Mutations of a minibinder against isopentenyl-diphosphate Delta-isomerase 2

The target is isopentenyl-diphosphate Delta-isomerase 2 from Photorhabdus laumondii subsp. laumondii.

Target sequence: MDEILVLVDKHDNPIGSAGKADIHQKGMLHRAFSIFVFDNKGNLLLQKRAATKYHSAGLWTNSCCGHPRVGEALEAAAHRRLGEEMGFDCPLKKVSSFIYHAILPNNLIEYEYDHVFIGRFDKEPIINLDEVSDYKWVNLLKLRALINNAPDVYTVWFKKIINGLSYQDIEEWQRLI

Starting binder sequence: SPDVEIEEGDDFPLGVIFEDEEGNDYLFFLPPDVSEEQFEAWLEEIREYLGDEEVLEEVRRRFRAKQ

Here is the predicted structure of the unmutated complex.
């Protein structure tokens, strides 16, 4: 049952593989992705993580996150997880990447080379209740105020990505999709 | 360098956000209630990417002030 993930160096060069449990126990840098999906009005699709998720359960976050598996192309993994979690697919464009490190409960460590994708979808998702407990479309320009008012209900990485976007970044993202 | 941000918040007492010379972004977060040993290991991981001892000492100073 343990997923085998791609280990990378700080330049995203593959350097091996390991089981998900070992990765989080030892804090190994591995490849990941985050997907941000917008409607035609520029609203961002958020998901609420299911209560059973490995970490950050029950928190609001971007549209989809995941990991490519060994032998799986990064873009294919992004499309696969979007379908599995949110019940739809759409064209995706990679726009940035970052390294994310956080200590989790029980002395576990998240350490990811995270690839950021954007997309557009104008219909309602059909969420997979095993992984996603709720969804909503949120006006991106109001999102920072919402986060500041109730920061404890959002994942750490989501808050940092949103608060780090300039208005120019937002305009460029909207132009690209 | 001025491209390093040291942040403090309720849900993460310390965060270190920086960009390396190659333009890669790094986001490091320390949760509440970590031991000094966990903090030092976390800070050592940051040091492998960020060779700025003045920044590292400022992060250490802020951690100690929160104890």
């Amino acid at each position: 049952m343990d997923e085998i993930l791609v280990l990378v160096d700080k330049h995203d060069n593959p350097i091996g593989s390991a089981g998900k449990a070992d990765i989080h126990q030892k804090g190994m840098l591995h490849r990941a992705f985050s997907i941000f999906v917008f409607d035609n009005k520029g609203n961002l699709l958020l998901q609420k993580r299911a209560a059973t998720k490995y970490h950050s359960a029950g928190l609001w976050t971007n549209s989809c996150c995941g990991h490519p598996r060994v032998g799986e192309a990064l873009e294919a993994a992004a499309h696969r997880r979007l379908g599995e979690e949110m019940g739809f697919d759409c064209p995706l464009k990679k726009v940035s990447s970052f390294i994310y490190h956080a200590i989790l409960p029980n002395n576990l460590i998240e350490y990811e080379y995270d690839h950021v994708f954007i997309g557009r979808f104008d219909k309602e998702p059909i969420i997979n209740l095993d992984e996603v407990s709720d969804y909503k479309w949120v006006n991106l320009l109001k999102l920072r105020a919402l986060i500041n008012n109730a920061p404890d209900v959002y994942t750490v990485w989501f808050k940092k990505i949103i608060n780090g976007l300039s208005y120019q970044d937002i305009e460029e993202w909207q132009r690209l999709i | 360098s001025p491209d390093v941000e040291i942040e403090e918040g309720d849900d993460f007492p310390l965060g270190v956000i920086f960009e390396d010379e190659e333009g890669n972004d790094y986001l490091f977060f320390l949760p509440p209630d970590v031991s000094e040993e966990q903090f030092e290991a976390w800070l050592e991981e940051i040091r492998e990417y960020l060779g700025d001892e003045e920044v590292l000492e400022e992060v250490r100073r802020r951690f100690r002030a929160k104890q």

All structures and binding effects described here are computed rather than measured.

Engagement of the target by the F28S mutant is predicted to wane sharply relative to the starting binder, which serves as the template until bettered. F28, in the binder's third strand, rests against target H101, whereas the mutant cannot be placed reliably. Serine is probably too small and polar to replace that aromatic surface.

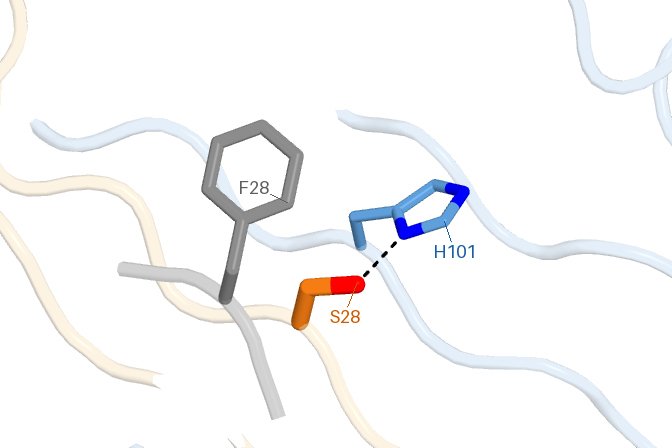
F28S beside target H101, with the old side chain gray, the new one orange and target residues blue. The close-ups each come from a single predicted structure, whose polar contacts are dashed; some don't hold up in repeat predictions, and the text doesn't count them.

Applied to the template, E45D is predicted to be detrimental to binding. E45, in the binder's first helix, lies against target Y111 and hydrogen bonds to it. Aspartate keeps the charge but may lack the reach, although the mutant's pose is too uncertain to confirm this.

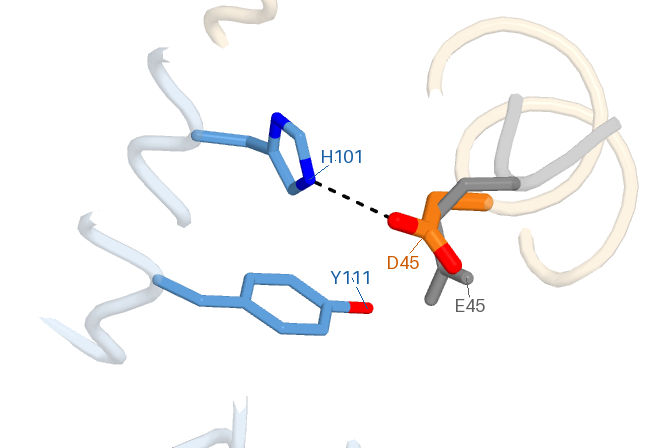
E45D with target H101 and Y111.

If I17L, P31Q and E45S are tested together, the mutant should come out far behind the template. In the binder, I17 of the second strand touches target K160, loop residue P31 meets target I103, and E45 engages target Y111. No dependable complex emerges, and any of the mutations could be responsible.

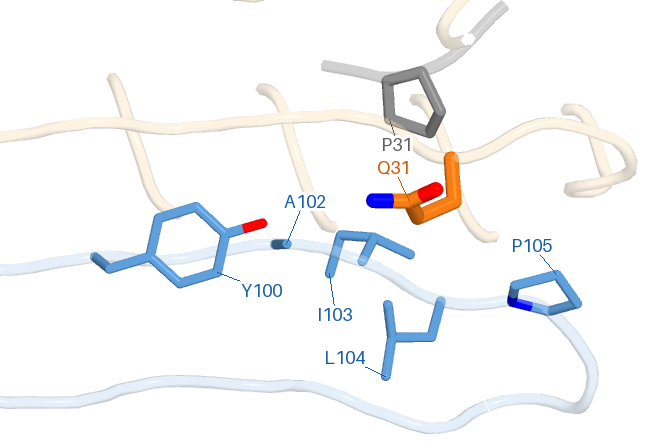
P31Q with target A102, I103 and L104.

Engagement by the G9S/D25L/L27M mutant is predicted to intensify greatly, and it becomes the template. Positions 25 and 27 lie in the binder's third strand and keep their backbone hydrogen bonds to the target strand at I99 and H101. L25 trades the aspartate's contact with target F98 for one with K160. M27 retains the leucine's contacts with target F98, Y100 and K160 and also reaches W157, suggesting that a long, flexible, nonpolar side chain suits this aromatic patch. Nearby, binder F29 gains a backbone bond to target I103. Loop position 9 makes no lasting contact as either residue, and the individual contributions are unresolved.

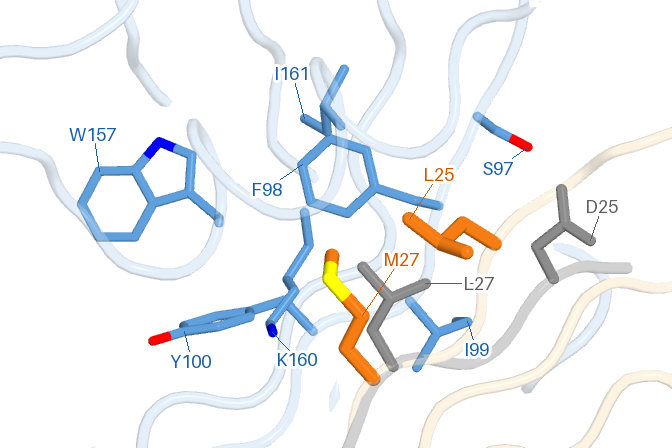
L27M and D25L with target F98, Y100, W157 and K160.

Applied to this template, E7Y is predicted to be beneficial for binding, and it is carried forward. E7, in the binder's first strand, forms a salt bridge with target K160. Tyrosine instead lies against both V156 and K160 on the target helix, while binder E5 takes over the salt bridge. The gain plausibly comes from covering nonpolar surface without giving up the charge pairing.

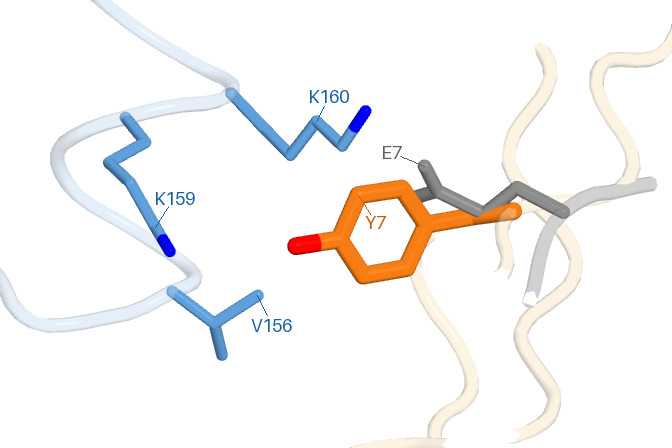
E7Y with target V156, K159 and K160.

If F12L, N24Q and M27R are tested together, the mutant should fall far behind the template. Binder loop position 12 still touches target V156, and Q24 exchanges a hydrogen bond to target S97 for one to Y113. R27 keeps the backbone pairing and target F98 but loses Y100, W157 and K160, and the salt bridge from binder E5 disappears. A positive charge among aromatic rings and beside a lysine is a likely cause, though it is not isolated.

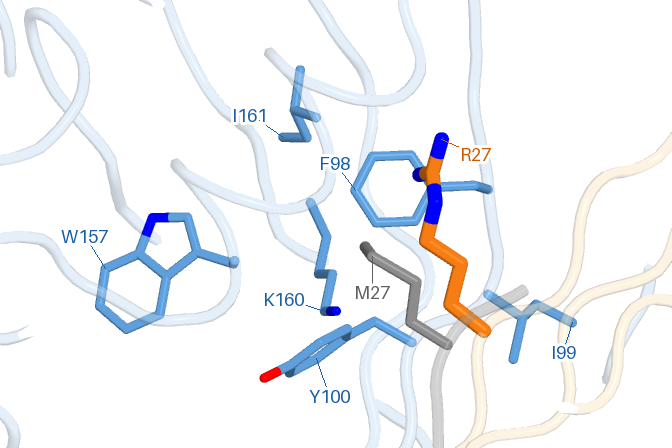
M27R with target F98, Y100, W157 and K160.

Engagement by the L25I/F29I mutant is expected to wane markedly. Both binder strand residues retain their backbone bonds, and I29 still meets target A102 and V156, but it loses the phenylalanine's contact with target Y100. Backbone pairing alone therefore seems insufficient, and the aromatic contact may matter.

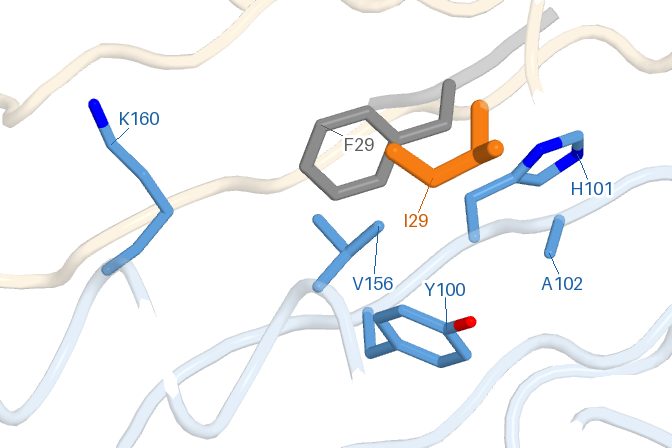
F29I with target Y100, A102 and V156.

Applied together, M27K and F29V are predicted to be highly detrimental to binding. The template's M27 and F29 jointly cover target F98, Y100, A102, V156, W157 and K160, whereas the mutant has no trustworthy binding mode. Adding a charge and removing a ring probably leaves this largely nonpolar surface poorly matched.

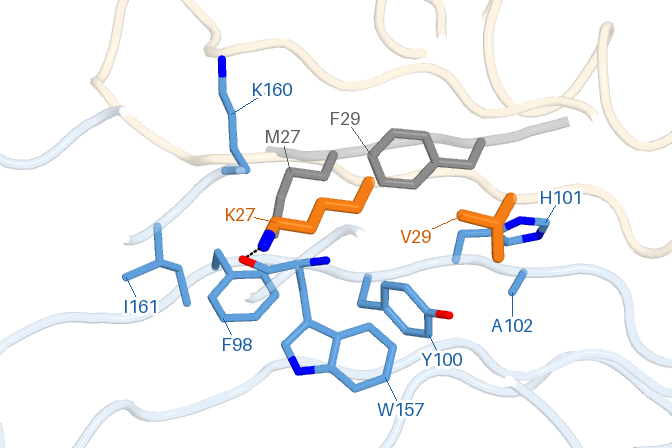
M27K and F29V with target F98, Y100, A102 and W157.

If L30F, V34I and W42E are tested together, the mutant should finish well behind the template. Binder strand position 30 loses its faint contact with target I103, while loop residue I34 gains one. In the binder's first helix, E42 still touches I103 and adds a hydrogen bond to target H101. These new contacts may not compensate for replacing a broad indole ring with a charge beside an isoleucine.

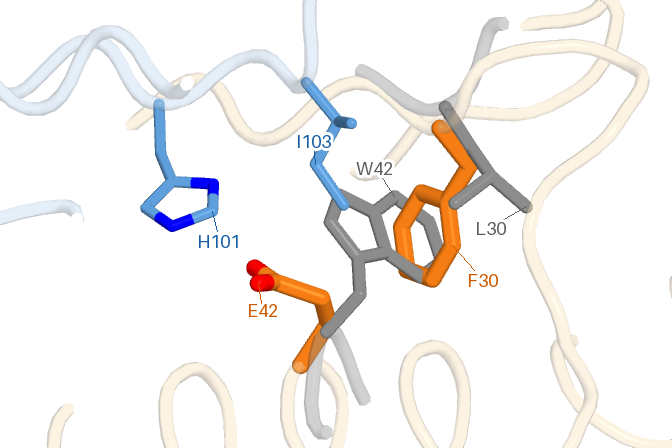
W42E and L30F with target H101 and I103.

Engagement by the N24L/Q38V mutant is predicted to intensify, making it the new template. N24, in the binder's third strand, hydrogen bonds to target S97, whereas leucine nestles against target S97, F98, I99 and Y113. Binder L25 also regains target F98. In the first helix, V38 gives up a hydrogen bond to target N107 and only grazes I103. The broader nonpolar contact at position 24 is the likelier source of the gain, although neither mutation is tested alone.

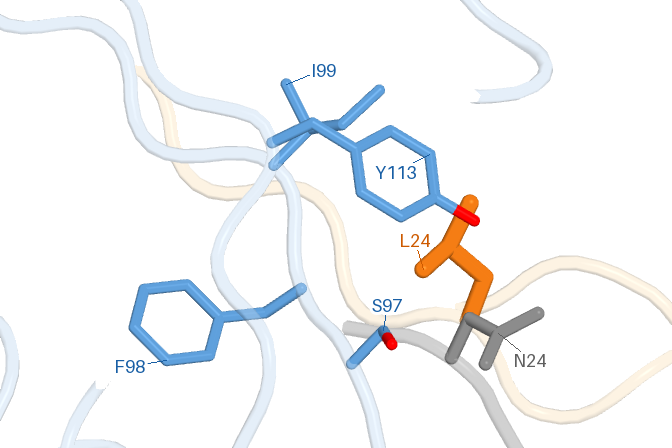
N24L with target S97, F98, I99 and Y113.

Applied to this template, D11E, F28Y and L30Y are together predicted to be strongly detrimental to binding. Binder loop position 11 trades its salt bridge with target K159 for a hydrogen bond to S56. Y30 meets target I103, and Y28 keeps target H101 while hydrogen bonding to Y111. Binder E45 and Y49 both lose contacts with Y111, so the new hydroxyl may displace existing interactions.

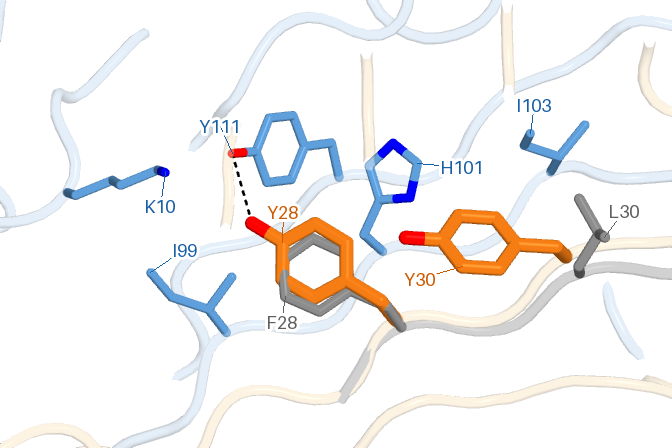
F28Y and L30Y with target H101, I103 and Y111.

If L24Y and M27R are tested together, the mutant should trail the template by a wide margin. Its pose is unreliable, so the contacts of binder L24 with target Y113 and of M27 with target W157 cannot be followed. Every mutant with a positive charge at position 27 fares much worse, but tyrosine's bulk could also contribute here.

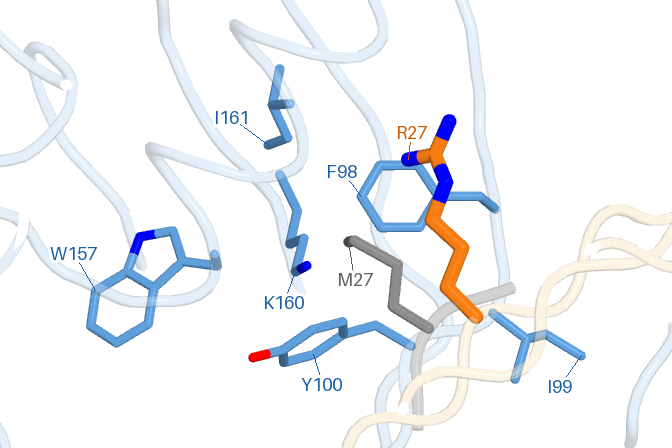
M27R with target F98, Y100 and W157.

Engagement by the F28Y/F29V mutant is predicted to wane. Binder Y28 again hydrogen bonds to target Y111. V29 keeps its backbone bonds and touches target Y100 and A102, but no longer reaches V156. Phenylalanine may be favored because it spans the target's strand and helix at once.

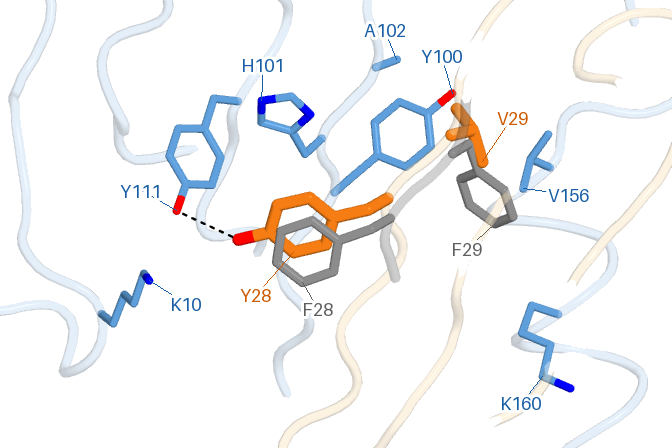
F29V and F28Y with target Y100, H101, Y111 and V156.

Applied together, D11E and L30W are predicted to be very detrimental to binding. Binder E11 loses the salt bridge with target K159 and only brushes S56 and L59. W30 sits against target I103, and binder W42 gains contacts with target G27, H101 and I109. The contacts do not readily explain so large a decline.

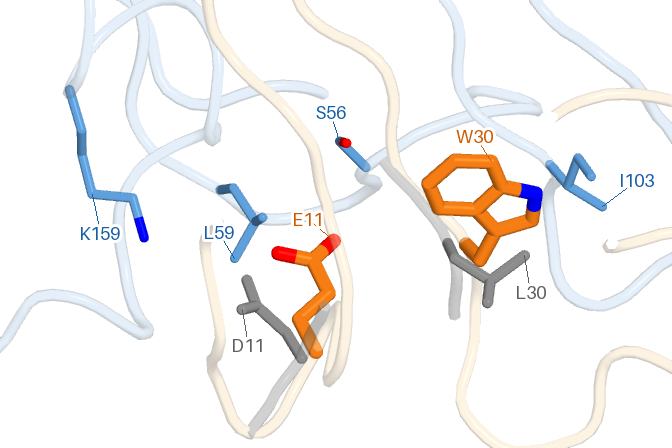
D11E and L30W with target S56, L59, I103 and K159.

If Y7W and L25V are tested together, the mutant should come out behind the template. Binder W7 meets the same target residues as tyrosine, V156 and K160. V25 retains its backbone bond to target I99 but loses F98, possibly because valine is shorter than leucine.

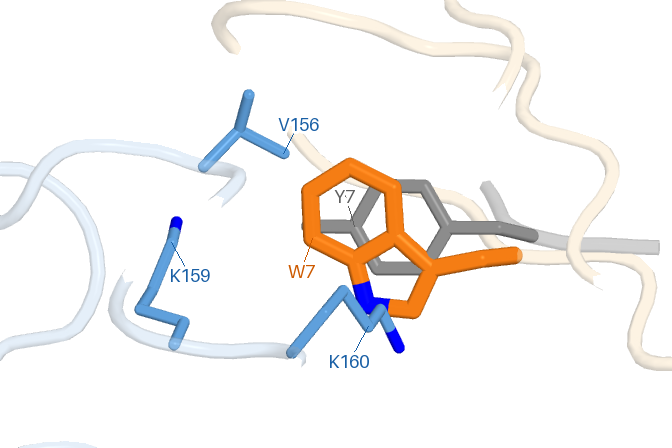
Y7W with target V156, K159 and K160.

Engagement by the F29P mutant is expected to wane. Proline still touches target Y100, A102 and V156, but the backbone bonds to target H101 and I103 vanish, as does the salt bridge from binder E5 to target K160. Proline has no amide hydrogen and fits poorly in strands, which probably disrupts the pairing.

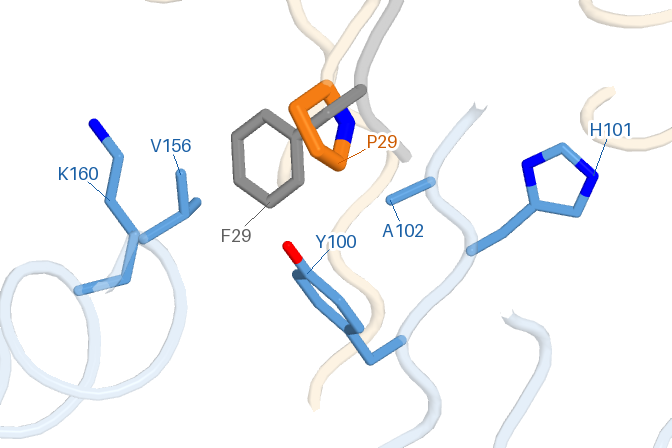
F29P with target Y100, H101, A102 and V156.

Applied together, F29R, L30A and E45N are predicted to be severely detrimental to binding. Binder R29 keeps the backbone pairing but replaces the ring's contact with target Y100 with a hydrogen bond. A30 touches target I103, and N45 holds target Y111 while adding a hydrogen bond to H101. Binder Y7, however, loses target V156 and K160, suggesting that arginine unsettles the neighboring nonpolar cluster.

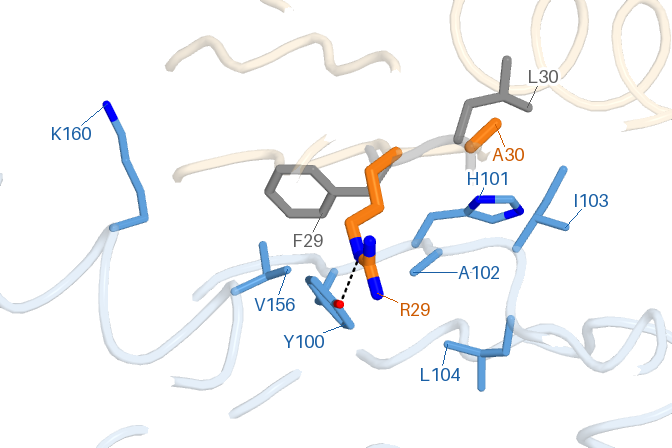
F29R and L30A with target Y100, H101, I103 and V156.

If D11E and Y49V are tested together, the mutant should come out ahead of the template, and both mutations are retained. Binder E11 only skims target L59 and K159, losing the salt bridge but also an unfavorable approach to target D152. In the first helix, V49 gives up the tyrosine's contacts with target I99 and Y111 and scarcely reaches K10, while binder E45 also releases Y111. Relief of charge repulsion may help, but D11E also occurs in much poorer mutants, and the contacts leave the gain largely unexplained.

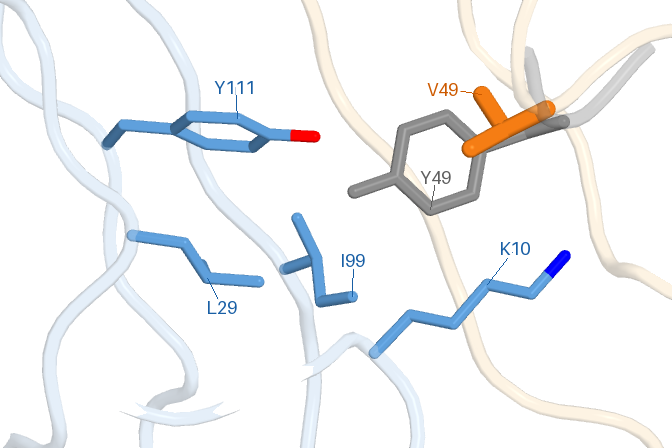
Y49V with target K10, I99 and Y111.

This last mutant is the best overall, with a confidently modelled interface and predicted binding far better than that of the starting binder. It carries E7Y, G9S, D11E, N24L, D25L, L27M, Q38V and Y49V.

Final binder sequence: SPDVEIYESDEFPLGVIFEDEEGLLYMFFLPPDVSEEVFEAWLEEIREVLGDEEVLEEVRRRFRAKQ

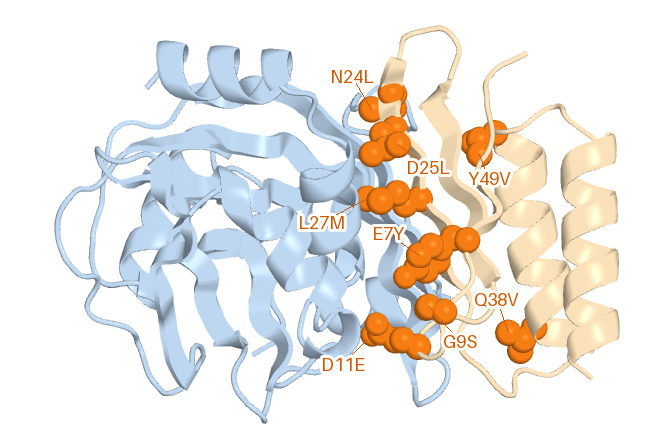
The final complex, with the target pale blue, the binder pale orange and side chains that differ from the start as orange spheres.

The predictions favor a binder strand that pairs with target I99, H101 and I103 through the backbone at positions 25, 27 and 29 and presents nonpolar side chains. The preferred binder residues are leucine at 24 near target Y113, leucine at 25 against F98, methionine at 27 reaching W157, phenylalanine at 28 against H101, and phenylalanine at 29 spanning Y100 and V156. On the target helix, V156 and K160 are well served by binder Y7, supported by F12, I17 and the salt bridge from E5. Binder P31 and W42 cover target I103, while contacts with target Y111 appear dispensable in the final design.

The predictions disfavor serine at binder position 28 and proline at 29, and aspartate at 45 in the starting binder. On the evidence of combined mutations only, they also disfavor positive charge at 27 or 29, beta-branched residues at 25 or 29, tyrosine at 28, aromatic residues at 30 and glutamate at 42. Extra side-chain hydrogen bonds do not appear to make up for lost nonpolar contact.